# Nanobody design against a Bacillales multi-ubiquitin domain-containing protein

Target, a multi-ubiquitin domain-containing protein (possibly a single domain of it): MQEEKKEHQVQIYLNSRPRIVDKEKLSFRDVIVLYYGSYDENPNVAYTVSHKRNEHTPSVSMVDGDEVQVKEGMMFSVSKTDKS

Starting nanobody, numbered sequentially along the chain: QVQLQESGGGLVQPGGSLRLSCAASGSISNYAVVGWYRQAPGKQREQVATIRVGASPEYADSVKGRFTISRDNAKNTVYLQMNSLKPEDTAVYYCNAGAEGIGGVQSQSWGQGTQVTVSS

Backbone model:
Amino acid sequence: MQEEKKEHQVQIYLNSRPRIVDKEKLSFRDVIVLYYGSYDENPNVAYTVSHKRNEHTPSVSMVDGDEVQVKEGMMFSVSKTDKS
Amino acid sequence: QVQLQESGGGLVQPGGSLRLSCAASGSISNYAVVGWYRQAPGKQREQVATIRVGASPEYADSVKGRFTISRDNAKNTVYLQMNSLKPEDTAVYYCNAGAEGIGGVQSQSWGQGTQVTVSS
């Protein structure tokens, strides 16, 4: 039985994997935590996050402290690099 | 790993209230899941209330309407407000922070627990 989607629930994609969220905004760190499970504050770890409204729109980069208004079908790209 | 310490447990009469606190040594907002679990004597540890990033809080059926989880990210503290307590709520209550991403649960940190006893 499918759970009914609440009014402010939105489906987004993280590296093409679907995820339902019920926040109106997601921060740079929220996106990282949604994908990786935690945010690593080790300075040797660097994160790259970008988003686009759909596959036909340009990607927009995010940095720590940025927030984005969540839209239905929004696509996020998330990766990390360990410089150690 | 974040270190977690619970407080606020104690002995309370049926129908009473308690507020549990869980102080974290670091940022709880860096973890996908924070929450409260409990273990009664002779039983397995069970989920009581959790907050997941991007989602509304979730509660065990046995505590819905009586317990409320909340958090204060500025203080790195998670709370469990417990109202209308019943003898069956007697247990050790544990705070938990979990790293759970697309690939599932990767790690968890647990507090030492705080005893809640509901008895005349």

All structures and outcomes here are computed, with each effect judged by comparing predicted interfaces rather than by experiment.

## Trial 1: G54H/E100N

In the binder's CDR2, G54 makes a backbone hydrogen bond with target D22, while E100 in CDR3 grazes target V33 and G37. The mutant scores below the parent and has no reliable pose. Histidine may be too bulky at 54, but either mutation could be responsible.

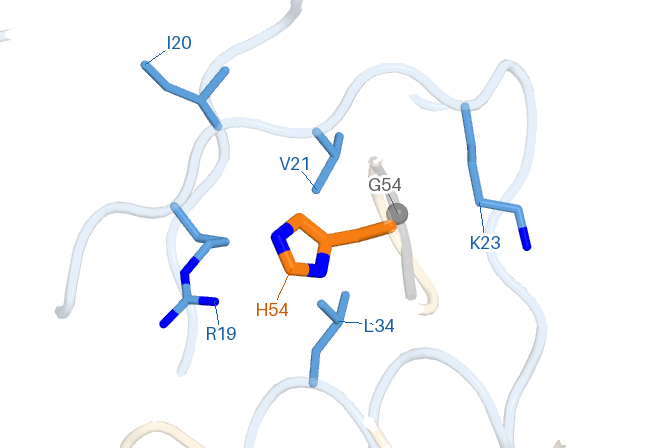
Binder G54H near target V21, K23 and L34, with the old side chain gray, the new one orange and target residues blue. The close-ups each come from a single predicted structure, whose polar contacts are dashed; the text goes by what most predictions agree on, which may be fewer bonds.

## Trial 2: G54A/G103D

Binder G54 meets target D22 through its backbone, and G103 in CDR3 has no lasting contact. The pair brings a large predicted gain and becomes the parent. A54 keeps the backbone bond and nestles against target V21, K23 and L34, while D103 forms a salt bridge with target R17. Added packing and charge pairing probably both help, although binder S56 loses its backbone bond to D22.

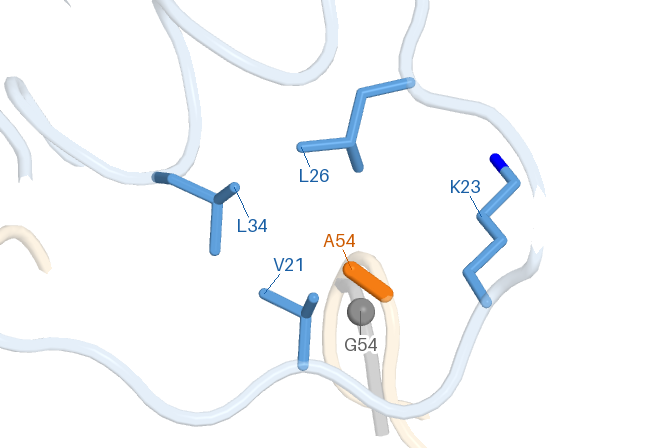
G54A with target V21, K23, L26 and L34.

## Trial 3: Y31I/G101M

Binder Y31 in CDR1 rests on target S38, and G101 in CDR3 skims target L34 through G37. This variant ranks far lower, with no dependable placement. Losing the aromatic ring or crowding the end of the target's helix could each explain it.

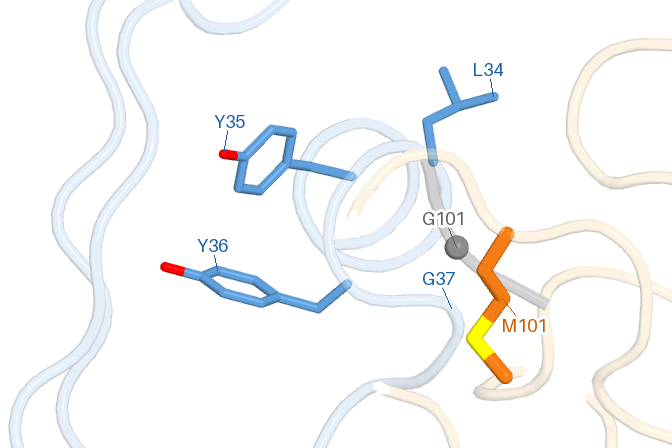
G101M with target L34, Y35, Y36 and G37.

## Trial 4: S56N/A99W

Binder S56 hydrogen-bonds to target D22, and A99 in CDR3 lightly touches target G37 and S38. The mutant comes out far behind in the prediction. W99 lies against G37 and S38, but N56 loses the hydrogen bond and binder A54 slips off target K23. The large ring may shift the binder away from its CDR2 contacts.

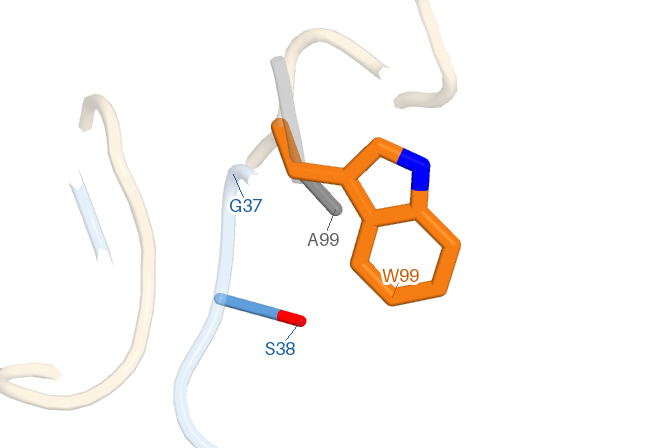
A99W with target G37 and S38.

## Trial 5: Y31E/E100L

Binder Y31 leans on target S38, while E100 is at the fringe of target V33 and G37. A large predicted loss follows, and the pose is uncertain. Both positions may shape their loops more than their sparse contacts suggest.

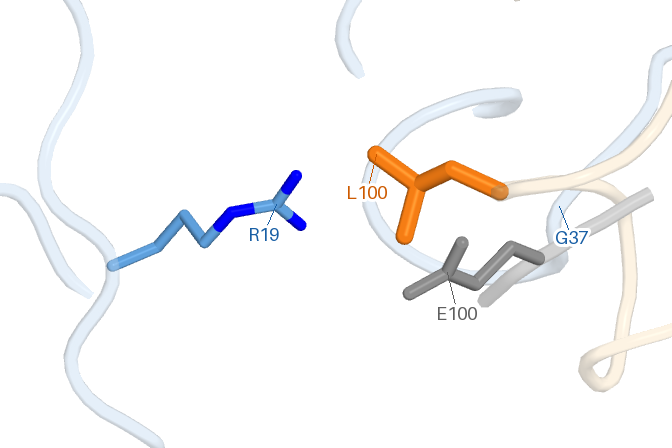
E100L laid onto the parent's pose, with target R19 and G37.

## Trial 6: V53D/D103N

Binder V53 in CDR2 sits against target D30, V33 and L34, and D103 pairs with target R17. The variant scores far below the parent and cannot be placed reliably. The chemistry suggests two penalties: D53 brings a negative charge to a largely nonpolar patch beside acidic D30, and neutral N103 cannot form a salt bridge.

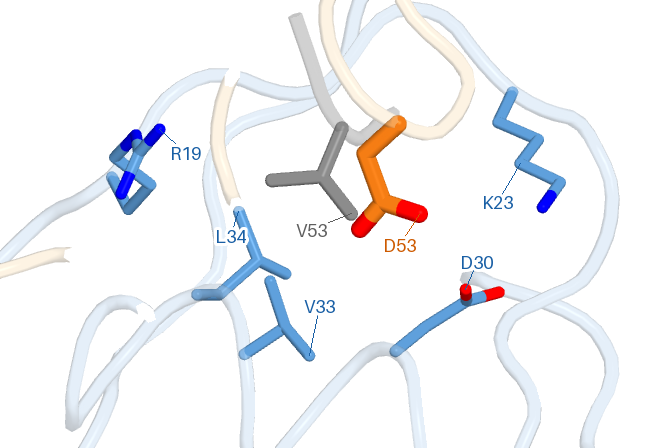
V53D laid onto the parent's pose, with target D30, V33 and L34.

## Trial 7: Y31G/G101S

Binder Y31 contacts target S38, and G101 passes close to target L34 through G37. Again the design ranks far lower, without a trustworthy pose. Glycine may leave CDR1 too flexible, or even serine may disturb the turn at 101.

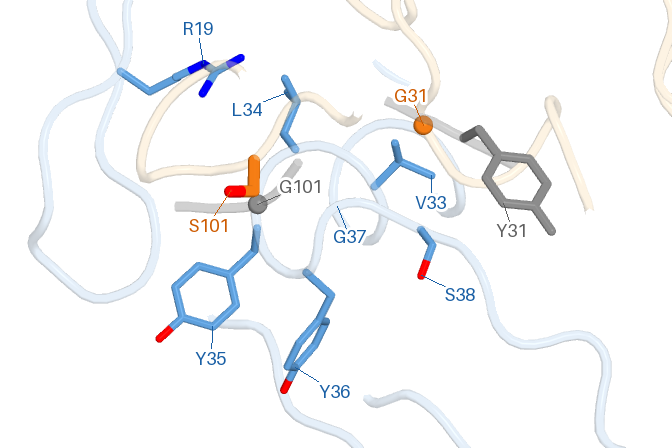
G101S and Y31G with target V33 through S38.

## Trial 8: G98F/G101P

Both binder glycines lie in CDR3, with G98 brushing target G37 and G101 brushing L34 through G37. The predicted loss is large. F98 gains no real contact, while P101 presses on target Y36. The contacts do not explain the drop, though replacing two glycines may restrict the loop's shape.

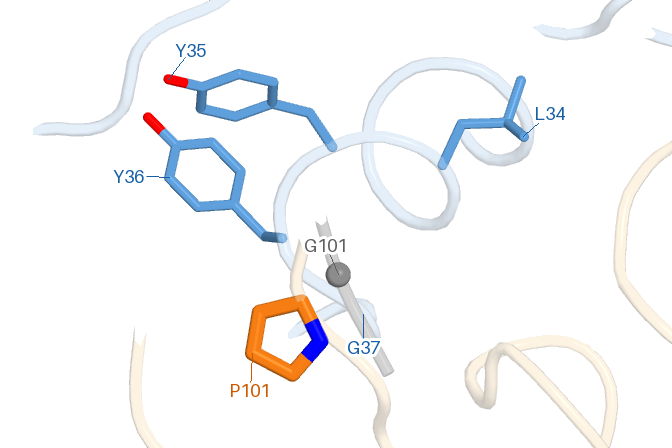
G101P with target L34, Y35, Y36 and G37.

## Trial 9: I102P/D103G

Binder I102 lies against target R17 and Y35 and makes a backbone hydrogen bond with Y35, next to the bridge from D103 to R17. The mutant comes out behind. P102, which lacks an amide hydrogen, only grazes Y35, and G103 makes no stable contact. A new bond from binder Q106 to the target's Y36 backbone apparently cannot compensate.

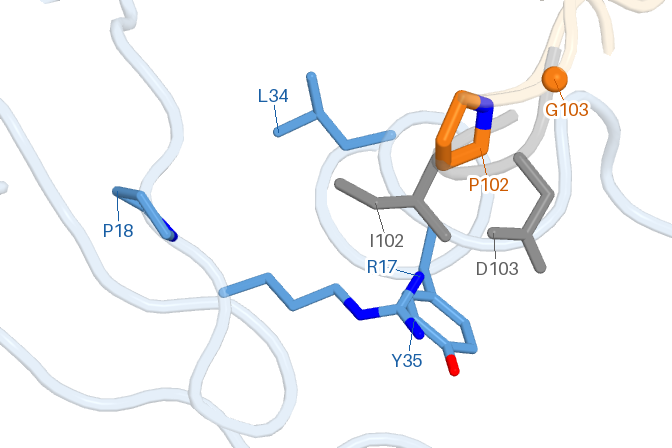
I102P and D103G with target R17, P18, L34 and Y35.

## Trial 10: A32V/D103E

Binder A32 in CDR1 touches target G37 and bonds to its backbone, while D103 pairs with target R17. This design scores below the parent. V32 keeps those contacts and adds target V33, and binder I102 reaches target R19. However, E103 trades R17 for packing and hydrogen bonds with target Y35, and binder A54 leaves target L34. The longer side chains may displace better contacts than they add.

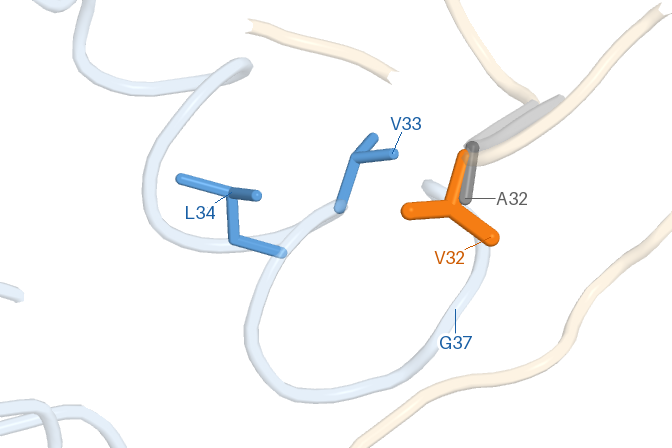
A32V with target V33, L34 and G37.

## Trial 11: S27H/S56A

Binder S27 in CDR1 is just within reach of target E41, and S56 hydrogen-bonds to target D22. The mutant ranks about level with the parent, which is retained. H27 stays peripheral and A56 gives up the bond, suggesting that the serine hydroxyl is dispensable here.

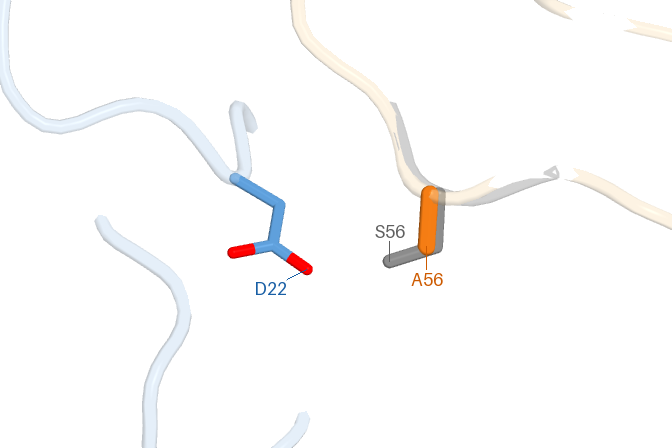
S56A with target D22.

## Trial 12: A32P/I102V

Binder A32 and I102 make backbone hydrogen bonds with target G37 and Y35, respectively, and I102 also leans on R17 and Y35. The variant falls far behind in the prediction, and its placement is unreliable. Proline may disrupt the backbone pairing at G37, while valine offers less surface for packing.

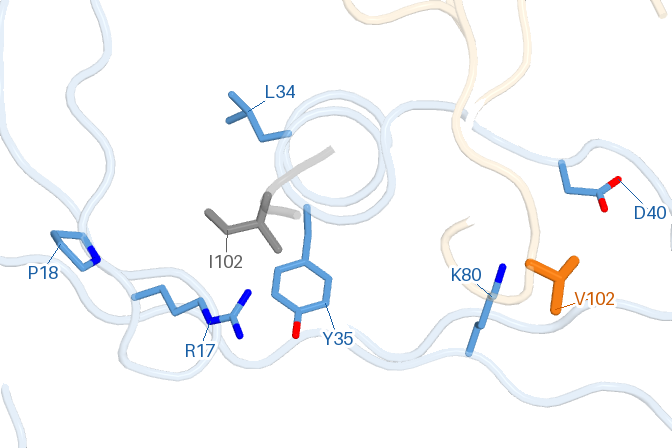
I102V laid onto the parent's pose, with target R17, P18, L34 and Y35.

## Trial 13: A99S/G101H

Binder A99 grazes target G37 and S38, and G101 skirts target L34 through G37. The result is a large predicted loss. S99 changes little, whereas H101 rests on target Y36 and binder I102 loses its backbone bond with target Y35. A side chain at 101 may distort the loop, which would fit the M, S and P variants too, though none was tested alone.

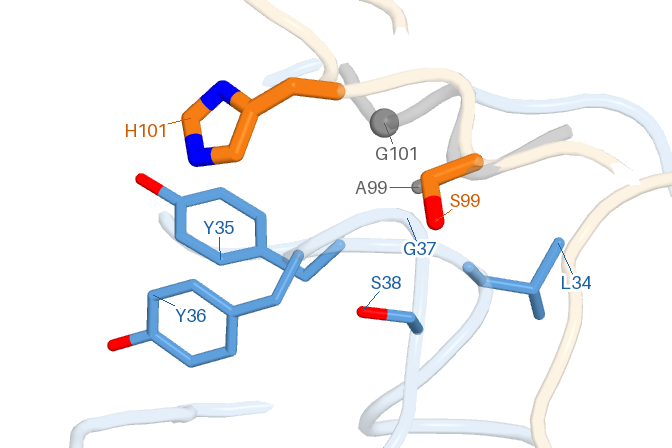
G101H and A99S with target L34 through S38.

## Trial 14: I102L/D103I

Binder I102 contacts target R17 and Y35, and D103 supplies the salt bridge to R17. The pair ranks lower. L102 extends to target L14 and R19 and adds a backbone bond with L34, while I103 lies against R17, Y35 and Y36 and bonds to the Y35 backbone. This broader contact seems not to replace the lost charge pair.

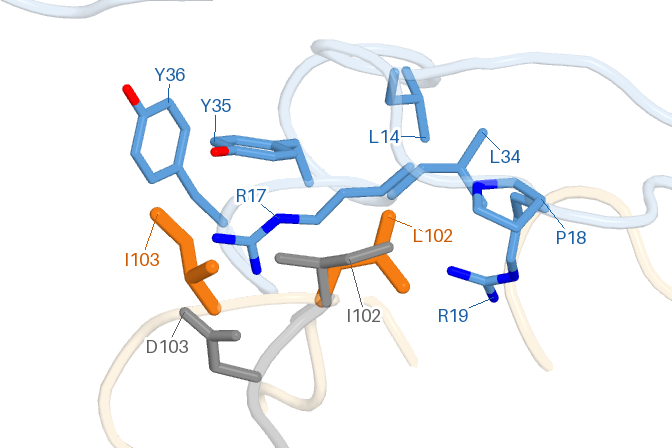
I102L and D103I with target L14, R17, R19, L34, Y35 and Y36.

## Trial 15: A55R/G98R

Binder A55 in CDR2 only brushes target D22, as G98 does target G37. The mutant scores above the parent and replaces it. R55 forms a salt bridge with target E3 and lies along V21 and D22. Binder S56 regains its backbone bond to D22, though A54 loses target K23. R98 remains marginal, so R55 is the likelier contributor, but the two are not tested separately.

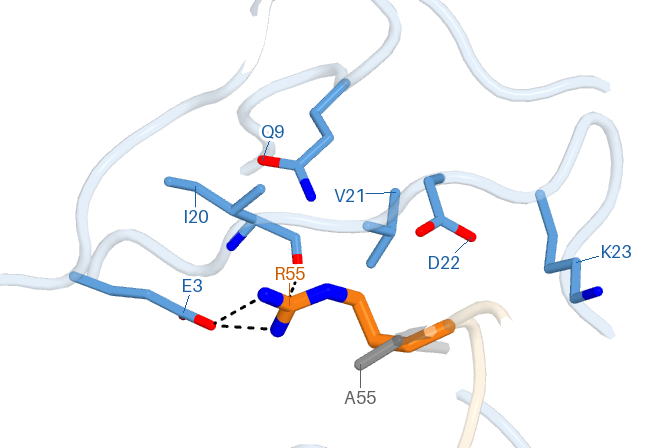
A55R with target E3, V21 and D22.

## Trial 16: R55Y/E100N

Binder R55 pairs with target E3 and rests on V21 and D22, while E100 grazes target V33 and G37. The design comes out far behind in the prediction. Y55 bonds to the target's I20 backbone and covers I20 through D22, N100 stays marginal, and binder I102 gains contacts with target L14, R19 and L34. Yet the salt bridges to target E3 and R17 both vanish, which plausibly outweighs these additions.

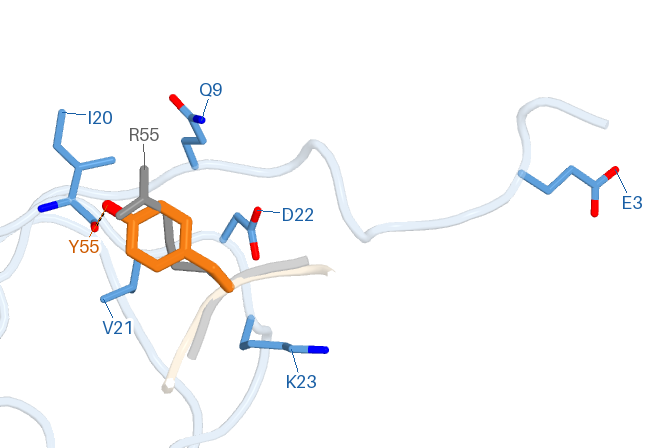
R55Y with target E3, I20, V21 and D22.

## What the target wants from a binder

The best design comes from trial 15 and carries G54A/A55R/G98R/G103D. It ranks far higher than the start, with a confidently predicted interface.

Final nanobody: QVQLQESGGGLVQPGGSLRLSCAASGSISNYAVVGWYRQAPGKQREQVATIRVARSPEYADSVKGRFTISRDNAKNTVYLQMNSLKPEDTAVYYCNARAEGIDGVQSQSWGQGTQVTVSS

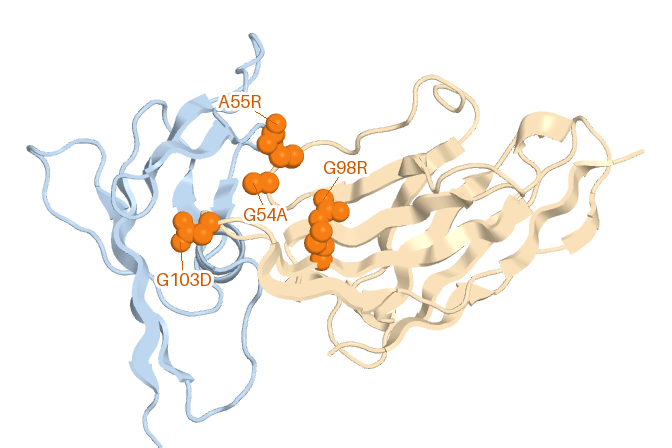
The final complex, with the target pale blue, the binder pale orange and side chains that differ from the start as orange spheres.

The predictions favor compact nonpolar side chains at binder V53 and A54, against target V33, L34 and V21, and complementary charges at R55 and D103, facing target E3 and R17. Backbone hydrogen bonds join binder N30, A32, A54 and I102 to target Y39, G37, D22 and Y35, respectively. Polar N30 also bonds to target R29 and E41, aromatic Y31 rests on S38, and hydrophobic I102 covers R17 and Y35.

The predictions also favor keeping G101, E100 and alanines at 32 and 99, while binder positions 27 and 56 tolerate histidine and alanine together. They disfavor acid at 53, proline at 32 or 102, and trading salt bridges for more packing. Because every trial pairs two mutations, these single-position preferences remain inferences.